Side-chain edits in a minibinder for a BppU N-terminal domain-containing protein

The target is a BppU N-terminal domain-containing protein.

Target sequence: MATVYNFSATQGSQLSVRLNVKDASGDAIDLSGYGARGVVKYRYSSDNYLVDLDPTIVSGTTGSAYQSGLIDVYLSGSTTAGMPIGDFVYDIEKYPSGASNIEGAVDKILAGSFLVYPQVTT

Starting minibinder: DSEEEMEILIERFLKATDAEVTKKYIDPDGDIVVEFKSKDENGNDIDTRLYVDKKGNKIIYISFRQ

In silico complex, binder last:
Amino acid sequence: MATVYNFSATQGSQLSVRLNVKDASGDAIDLSGYGARGVVKYRYSSDNYLVDLDPTIVSGTTGSAYQSGLIDVYLSGSTTAGMPIGDFVYDIEKYPSGASNIEGAVDKILAGSFLVYPQVTT
Amino acid sequence: DSEEEMEILIERFLKATDAEVTKKYIDPDGDIVVEFKSKDENGNDIDTRLYVDKKGNKIIYISFRQ
């Protein structure tokens, strides 16, 4: 069951997110051997996505790089400027990167609403 | 004009997250920093630190348990 978190973005402004994902004991989860994926959609039932969140698992420069539990999402100002105003839905998932059949192996990490507000500054 | 615009952006963000603010300050670079705690609808604890600059650019750090 994914944690529910609601984001907002202003058209034309950057959105930079770092997730620090922990296990039930409070230790950073081990993301070795995983990829992350996520999109924003108009509705849960939509066939097409509005924006690819393209989450990135953060790797360190030494040792246990994928054991930090960190996932980054970045939307540039040009990306947010191109988004319609509205109340959308999103999720972020991890999946085993080496699996040939990943259906059923995907874990939802975070899900919720994604609100887009208009830009008022010219 | 910039403080009012930043307050509006923060209010929009907090409304989207349904969060309880635990700390709010302006850092040396002039960014608004907000720390808050929330629970999702399943009772999961979430800790957030939000940075917002004068242009509305956001940096969000989110900690939670699976």

No experiment underlies the structures or outcomes described here; all are computed predictions.

The first trial makes the edit Q66N at the binder's C-terminus, and the result is level with the starting design by the score. Like glutamine, the shorter asparagine rests against target Val21 and forms backbone hydrogen bonds with Lys22, which do not depend on side-chain length. The starting design remains the current lead.

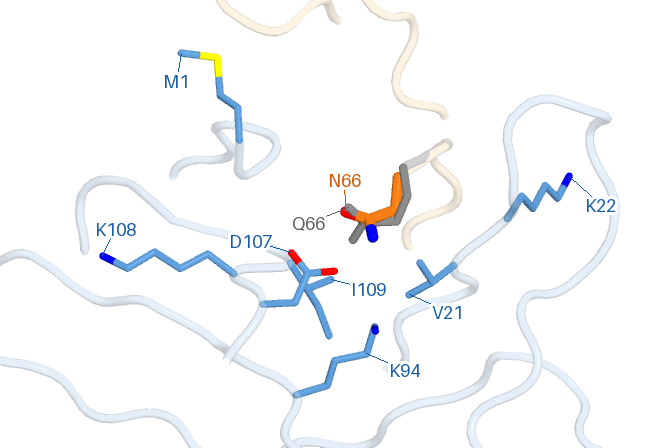
Q66N near target Val21 and Lys22, with the old side chain gray, the new one orange and target residues blue. These views use one predicted model apiece and draw its polar contacts as dashes; only those that persist from model to model count as bonds in the text.

The second trial, N44D in the binder's third strand, is superior by the score and becomes the current lead. Asn44 only grazes target Thr3, and Asp44 has no lasting contact with the target. Elsewhere, binder Phe13 reaches target Phe7, while binder Lys58 loses a hydrogen bond to Ser8. These contacts do not clearly explain the gain.

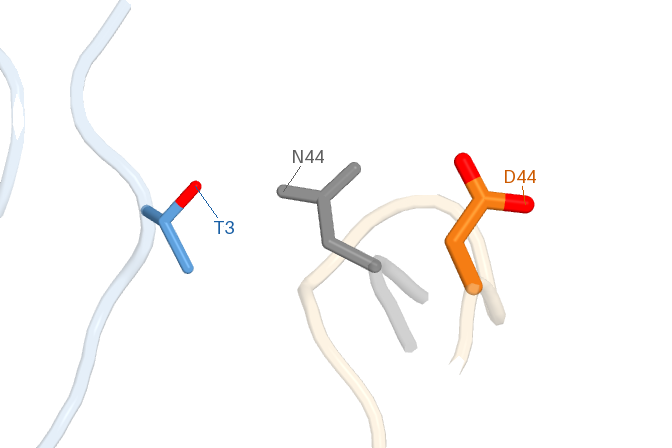
N44D beside target Thr3.

The third trial pairs T48W in the third strand with R65W in the fourth, and is far inferior by the score. Thr48 donates or accepts a hydrogen bond with target Tyr5; tryptophan replaces this with bulky contact across Thr3, Val4, Tyr5 and Leu110. Trp65 lies against target Lys22, which arginine only brushes. The binder shifts, and its Ile46 leaves Tyr5. The large rings may displace a close fit, though neither can be blamed alone.

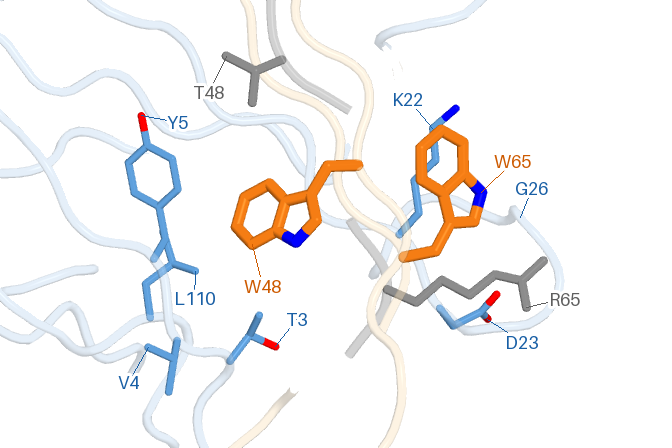
T48W and R65W with target Thr3, Val4, Tyr5, Lys22 and Leu110.

In the fourth trial, F36L in the second strand and E41K in the following loop leave the design about even by the score. Position 36 loses a faint contact with target Tyr5, and Lys41 merely skims the target's Met1, which glutamate lies against. Both contacts appear peripheral, and the edits are not kept.

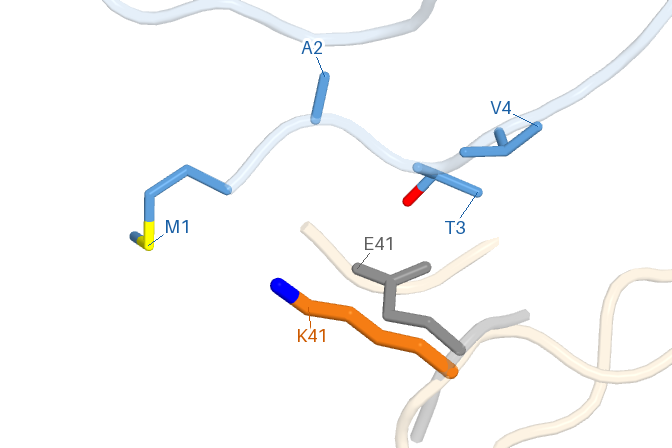
E41K near target Met1, Thr3 and Val4.

The fifth trial combines R12W in the first helix with N57Q in the fourth strand, and by the score it is inferior by a wide margin. In the current lead, Arg12 lies against target Tyr117 and Asn57 hydrogen-bonds to the backbone of target Gln14. The variant has no reliably predicted placement, so its contacts cannot be read. Either the bulky ring or the longer amide could be responsible.

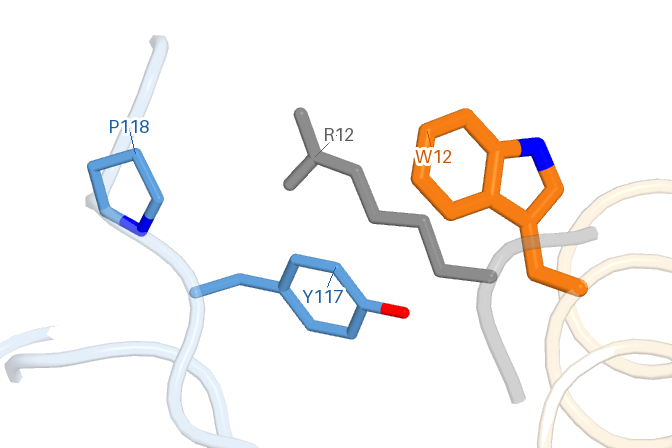
R12W beside target Tyr117 and Pro118.

R12L and I46Q, tested together in the sixth trial, are also far inferior by the score, and the binder's position is again uncertain. Leucine removes the charge next to target Tyr117, while glutamine puts a polar group where Ile46, in the third strand, covers target Thr3 and Tyr5. Losing that nonpolar cover is a plausible cost, but the two effects are not separated.

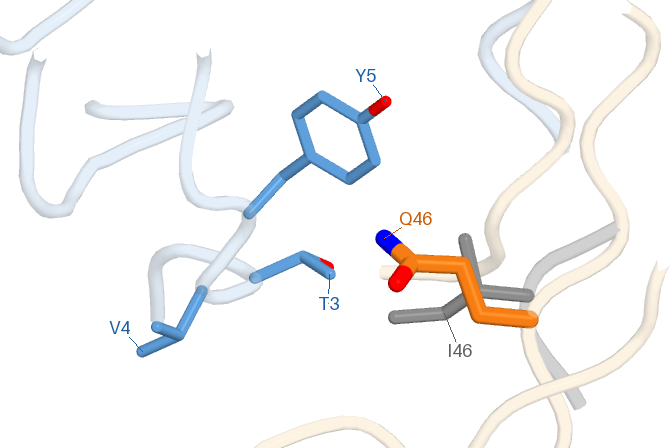
I46Q near target Thr3, Val4 and Tyr5.

The seventh trial introduces E5S in the first helix and I60R in the fourth strand, giving a design far inferior by the score. Glu5 has only a passing contact with target Thr121, whereas Ile60 sits among target Phe7, Leu15 and Val17. No dependable complex is predicted. A charge in that hydrophobic patch is the likelier cause, although it is not tested alone.

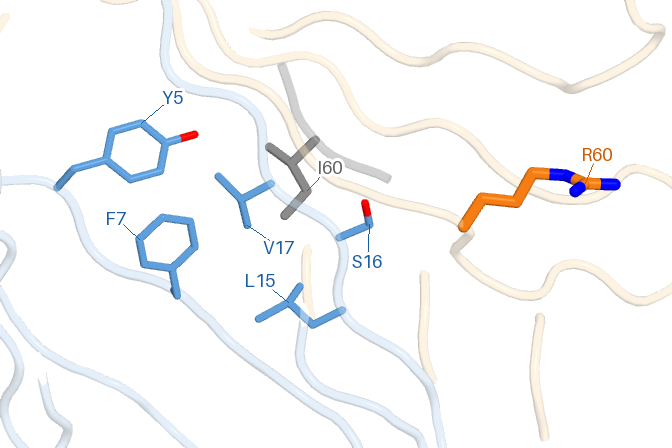
I60R, overlaid on the current lead's pose, with target Phe7, Leu15 and Val17.

The eighth trial makes I60F alone, and this too is far inferior by the score. Phenylalanine keeps the site nonpolar, yet the prediction finds no convincing arrangement of the complex. The space beside target Phe7 and Leu15 seems to suit a compact, branched side chain better than a rigid ring.

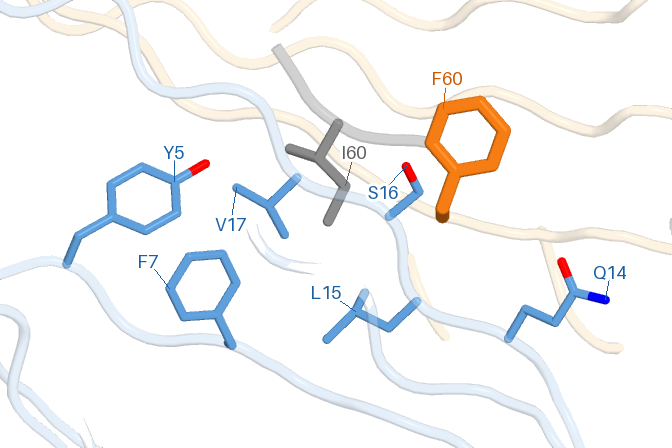
I60F, overlaid on the current lead's pose, with target Phe7, Leu15 and Val17.

The ninth trial makes I59T and R65A, both in the fourth strand. Superior by the score, this design becomes the current lead. Thr59 settles against target Ser16, which isoleucine hardly reaches, and a small polar residue may suit that neighbour. Ala65 keeps only light contacts around target Lys22 and Asp23, suggesting that the long arginine is dispensable. Binder Lys58 also regains its hydrogen bond to Ser8. The credit belongs to the pair.

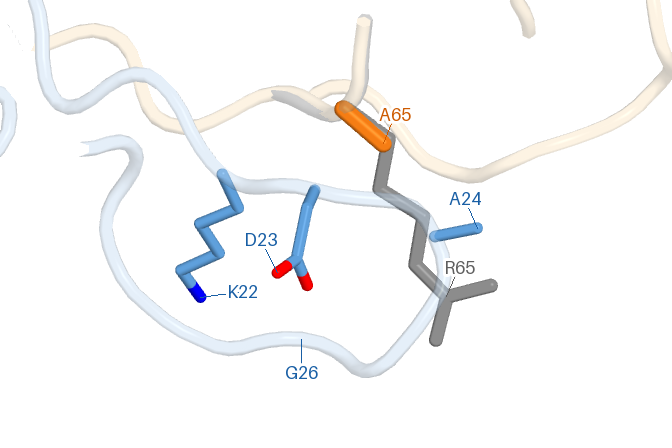
R65A near target Lys22, Asp23 and Ala24.

The tenth trial applies I60F to this new lead, and it is inferior by the score. Here the complex can be read: Phe60 retains the backbone bonds to target Ser16 and Arg18 and touches Val17 as well as Phe7 and Leu15. The binder's helix, however, trades contacts, with Arg12 leaving Tyr117 and Phe13 leaving Tyr5 as others form. The larger ring may fit only by disturbing its surroundings.

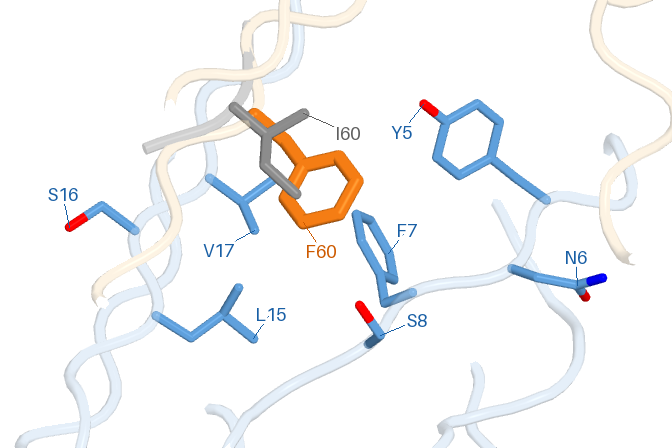
I60F among target Phe7, Leu15 and Val17.

In the eleventh trial, F13Q in the first helix and K58A in the fourth strand prove superior by the score, and both pass into the current lead. Phe13 rests on target Tyr5; Gln13 instead lies against Phe7 and hydrogen-bonds to the backbone of Asn6 and Ser8 and to the Ser8 side chain. Ala58 gives up lysine's contacts with Ser8 and Leu15 but keeps the backbone pairing with Gln14 and Ser16. The helix also gains contacts with target Thr10 and Val120. Glutamine plausibly takes over from lysine at this exposed strand edge, although neither edit is isolated.

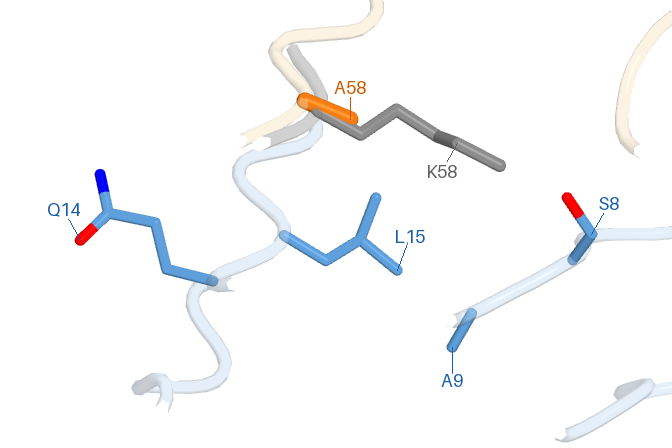
K58A near target Ser8, Gln14 and Leu15.

The twelfth trial, S63D in the fourth strand, makes no appreciable difference by the score and is set aside. Serine scarcely meets target Asn20 and Lys22, whereas aspartate contacts the former and forms a salt bridge with the latter. The ion pair may gain little over solvation by water.

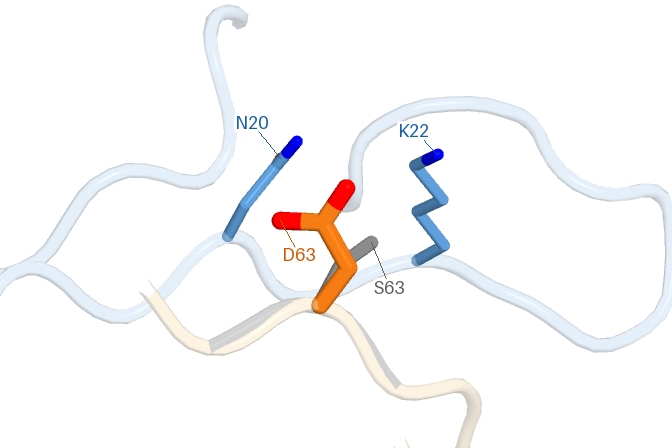
S63D with target Asn20 and Lys22.

The thirteenth trial joins Q13N in the helix to S38M in the second strand and comes out inferior by the score. Asparagine, one carbon shorter, keeps only a hydrogen bond to target Ser8 from glutamine's network. Met38 moves against target Tyr5, which serine only grazes, and that ring loses both its contact with binder Ile46 and its hydrogen bond to Thr48. Insufficient reach and crowding could each contribute.

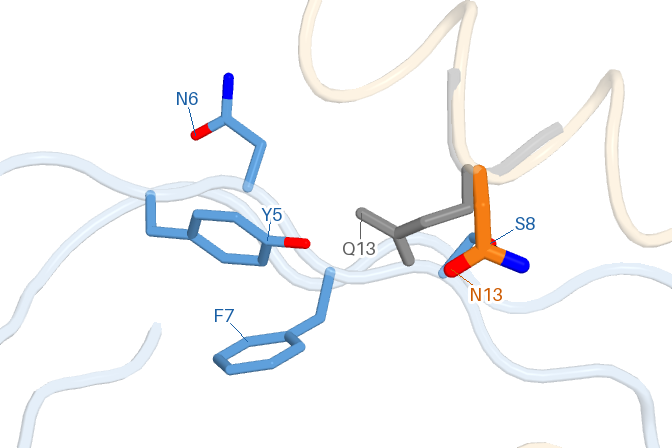
Q13N beside target Asn6, Phe7 and Ser8.

L9I in the helix and Q66N at the C-terminus make up the fourteenth trial, which ties with the current lead by the score. Ile9 loosens leucine's contact with target Thr10. Asn66 no longer nestles against target Ile109, but still hydrogen-bonds to its backbone and pairs with Lys22. Either amide seems adequate here, and the lead stands.

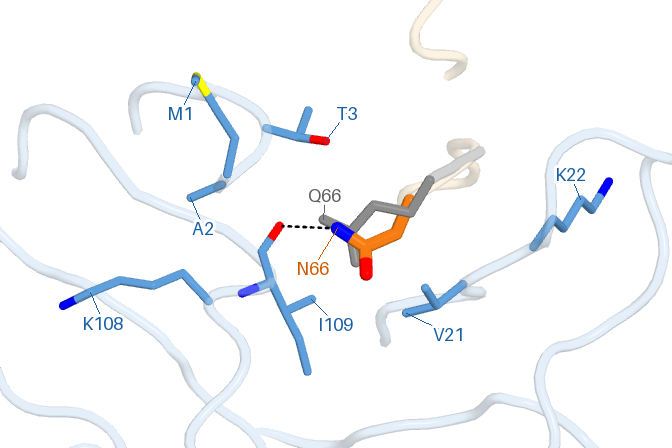
Q66N with target Val21, Lys22 and Ile109.

The fifteenth trial combines L9I with A58I, and the design is essentially unchanged by the score. Ile9 contacts target Val120 instead of Thr10. Ile58 keeps the backbone pairing and adds contact with target Leu15, while binder Gln13 loses some of its hydrogen bonds to Ser8. Gain and loss may cancel, and neither edit is retained.

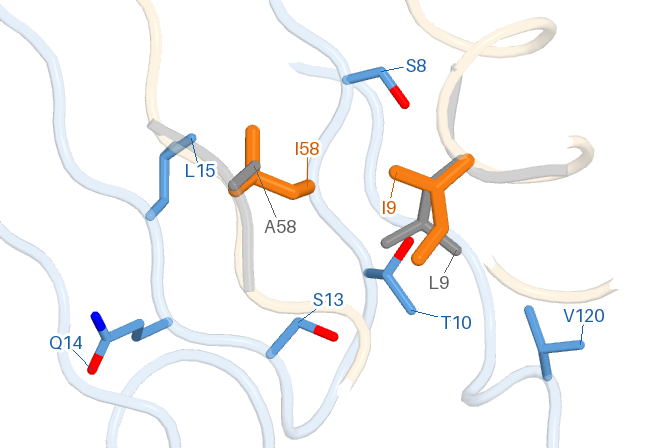
L9I and A58I near target Ser8, Thr10, Leu15 and Val120.

For the sixteenth trial, L9A in the helix accompanies E41W in the loop; the design is neither superior nor inferior by the score. Ala9 loses touch with target Thr10. Trp41 spreads over target Met1 and Val4 but lacks glutamate's hydrogen bond to the Val4 backbone. Both positions appear permissive, and the current lead is kept.

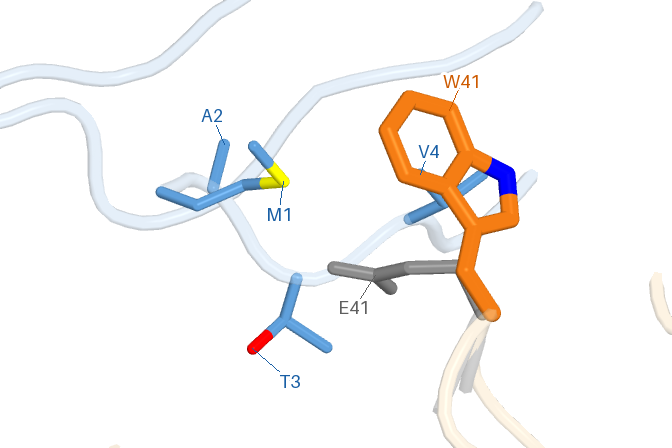
E41W beside target Met1 and Val4.

The seventeenth trial makes R12H in the helix and S38N in the second strand, with a result comparable to the current lead by the score. Histidine preserves arginine's contact with target Tyr117 but not its hydrogen bond to Thr10, so that bond seems dispensable. Asn38, like serine, only brushes target Tyr5. The edits are not adopted.

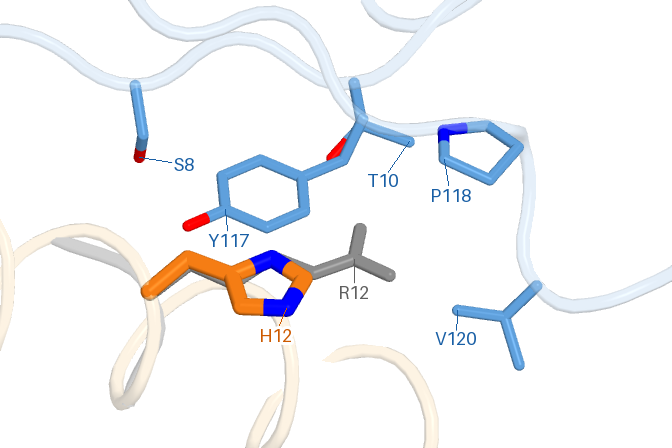
R12H with target Thr10 and Tyr117.

The best design overall is that of the eleventh trial, carrying F13Q, N44D, K58A, I59T and R65A. It is far superior to the starting design by the score, and its interface is predicted with confidence.

Final minibinder: DSEEEMEILIERQLKATDAEVTKKYIDPDGDIVVEFKSKDENGDDIDTRLYVDKKGNATIYISFAQ

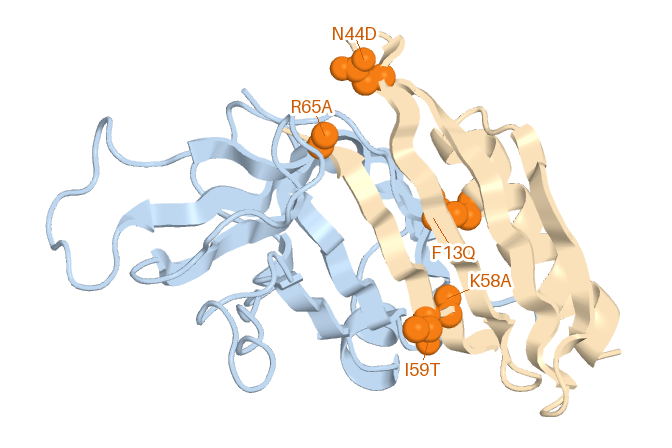
The final complex, with the target pale blue, the binder pale orange and the side chains that differ from the start as orange spheres.

The predictions favor a binder that pairs a strand with the target, using the backbone at binder positions 58, 60, 62, 64 and 66 to meet target residues Gln14 to Lys22. Hydrophobic side chains accompany this pairing: Ile60 against target Phe7 and Leu15, Ile62 against Tyr5, Phe7 and Leu19, and Phe64 against Leu19, Val21, Ile109 and Leu110. Of these three, only position 60 is varied, and there isoleucine is preferred to phenylalanine and probably to a charged residue. Small side chains serve well at binder positions 58, 59 and 65.

Beside the strand, the predictions favor a polar side chain with glutamine's reach at binder position 13, facing target Asn6 and Ser8, with nonpolar Ile46 and hydrogen-bonding Thr48 at target Tyr5. Binder position 12 accepts arginine or histidine against target Tyr117, and Asn57 bonds to the backbone of target Gln14. Bulky replacements around Tyr5, and tryptophan or leucine at position 12, are best avoided, with the caveat that each is tested only alongside another edit. Binder positions 9, 41, 63 and 66 tolerate the changes tried, and extra contacts at these margins bring no predicted gain in binding.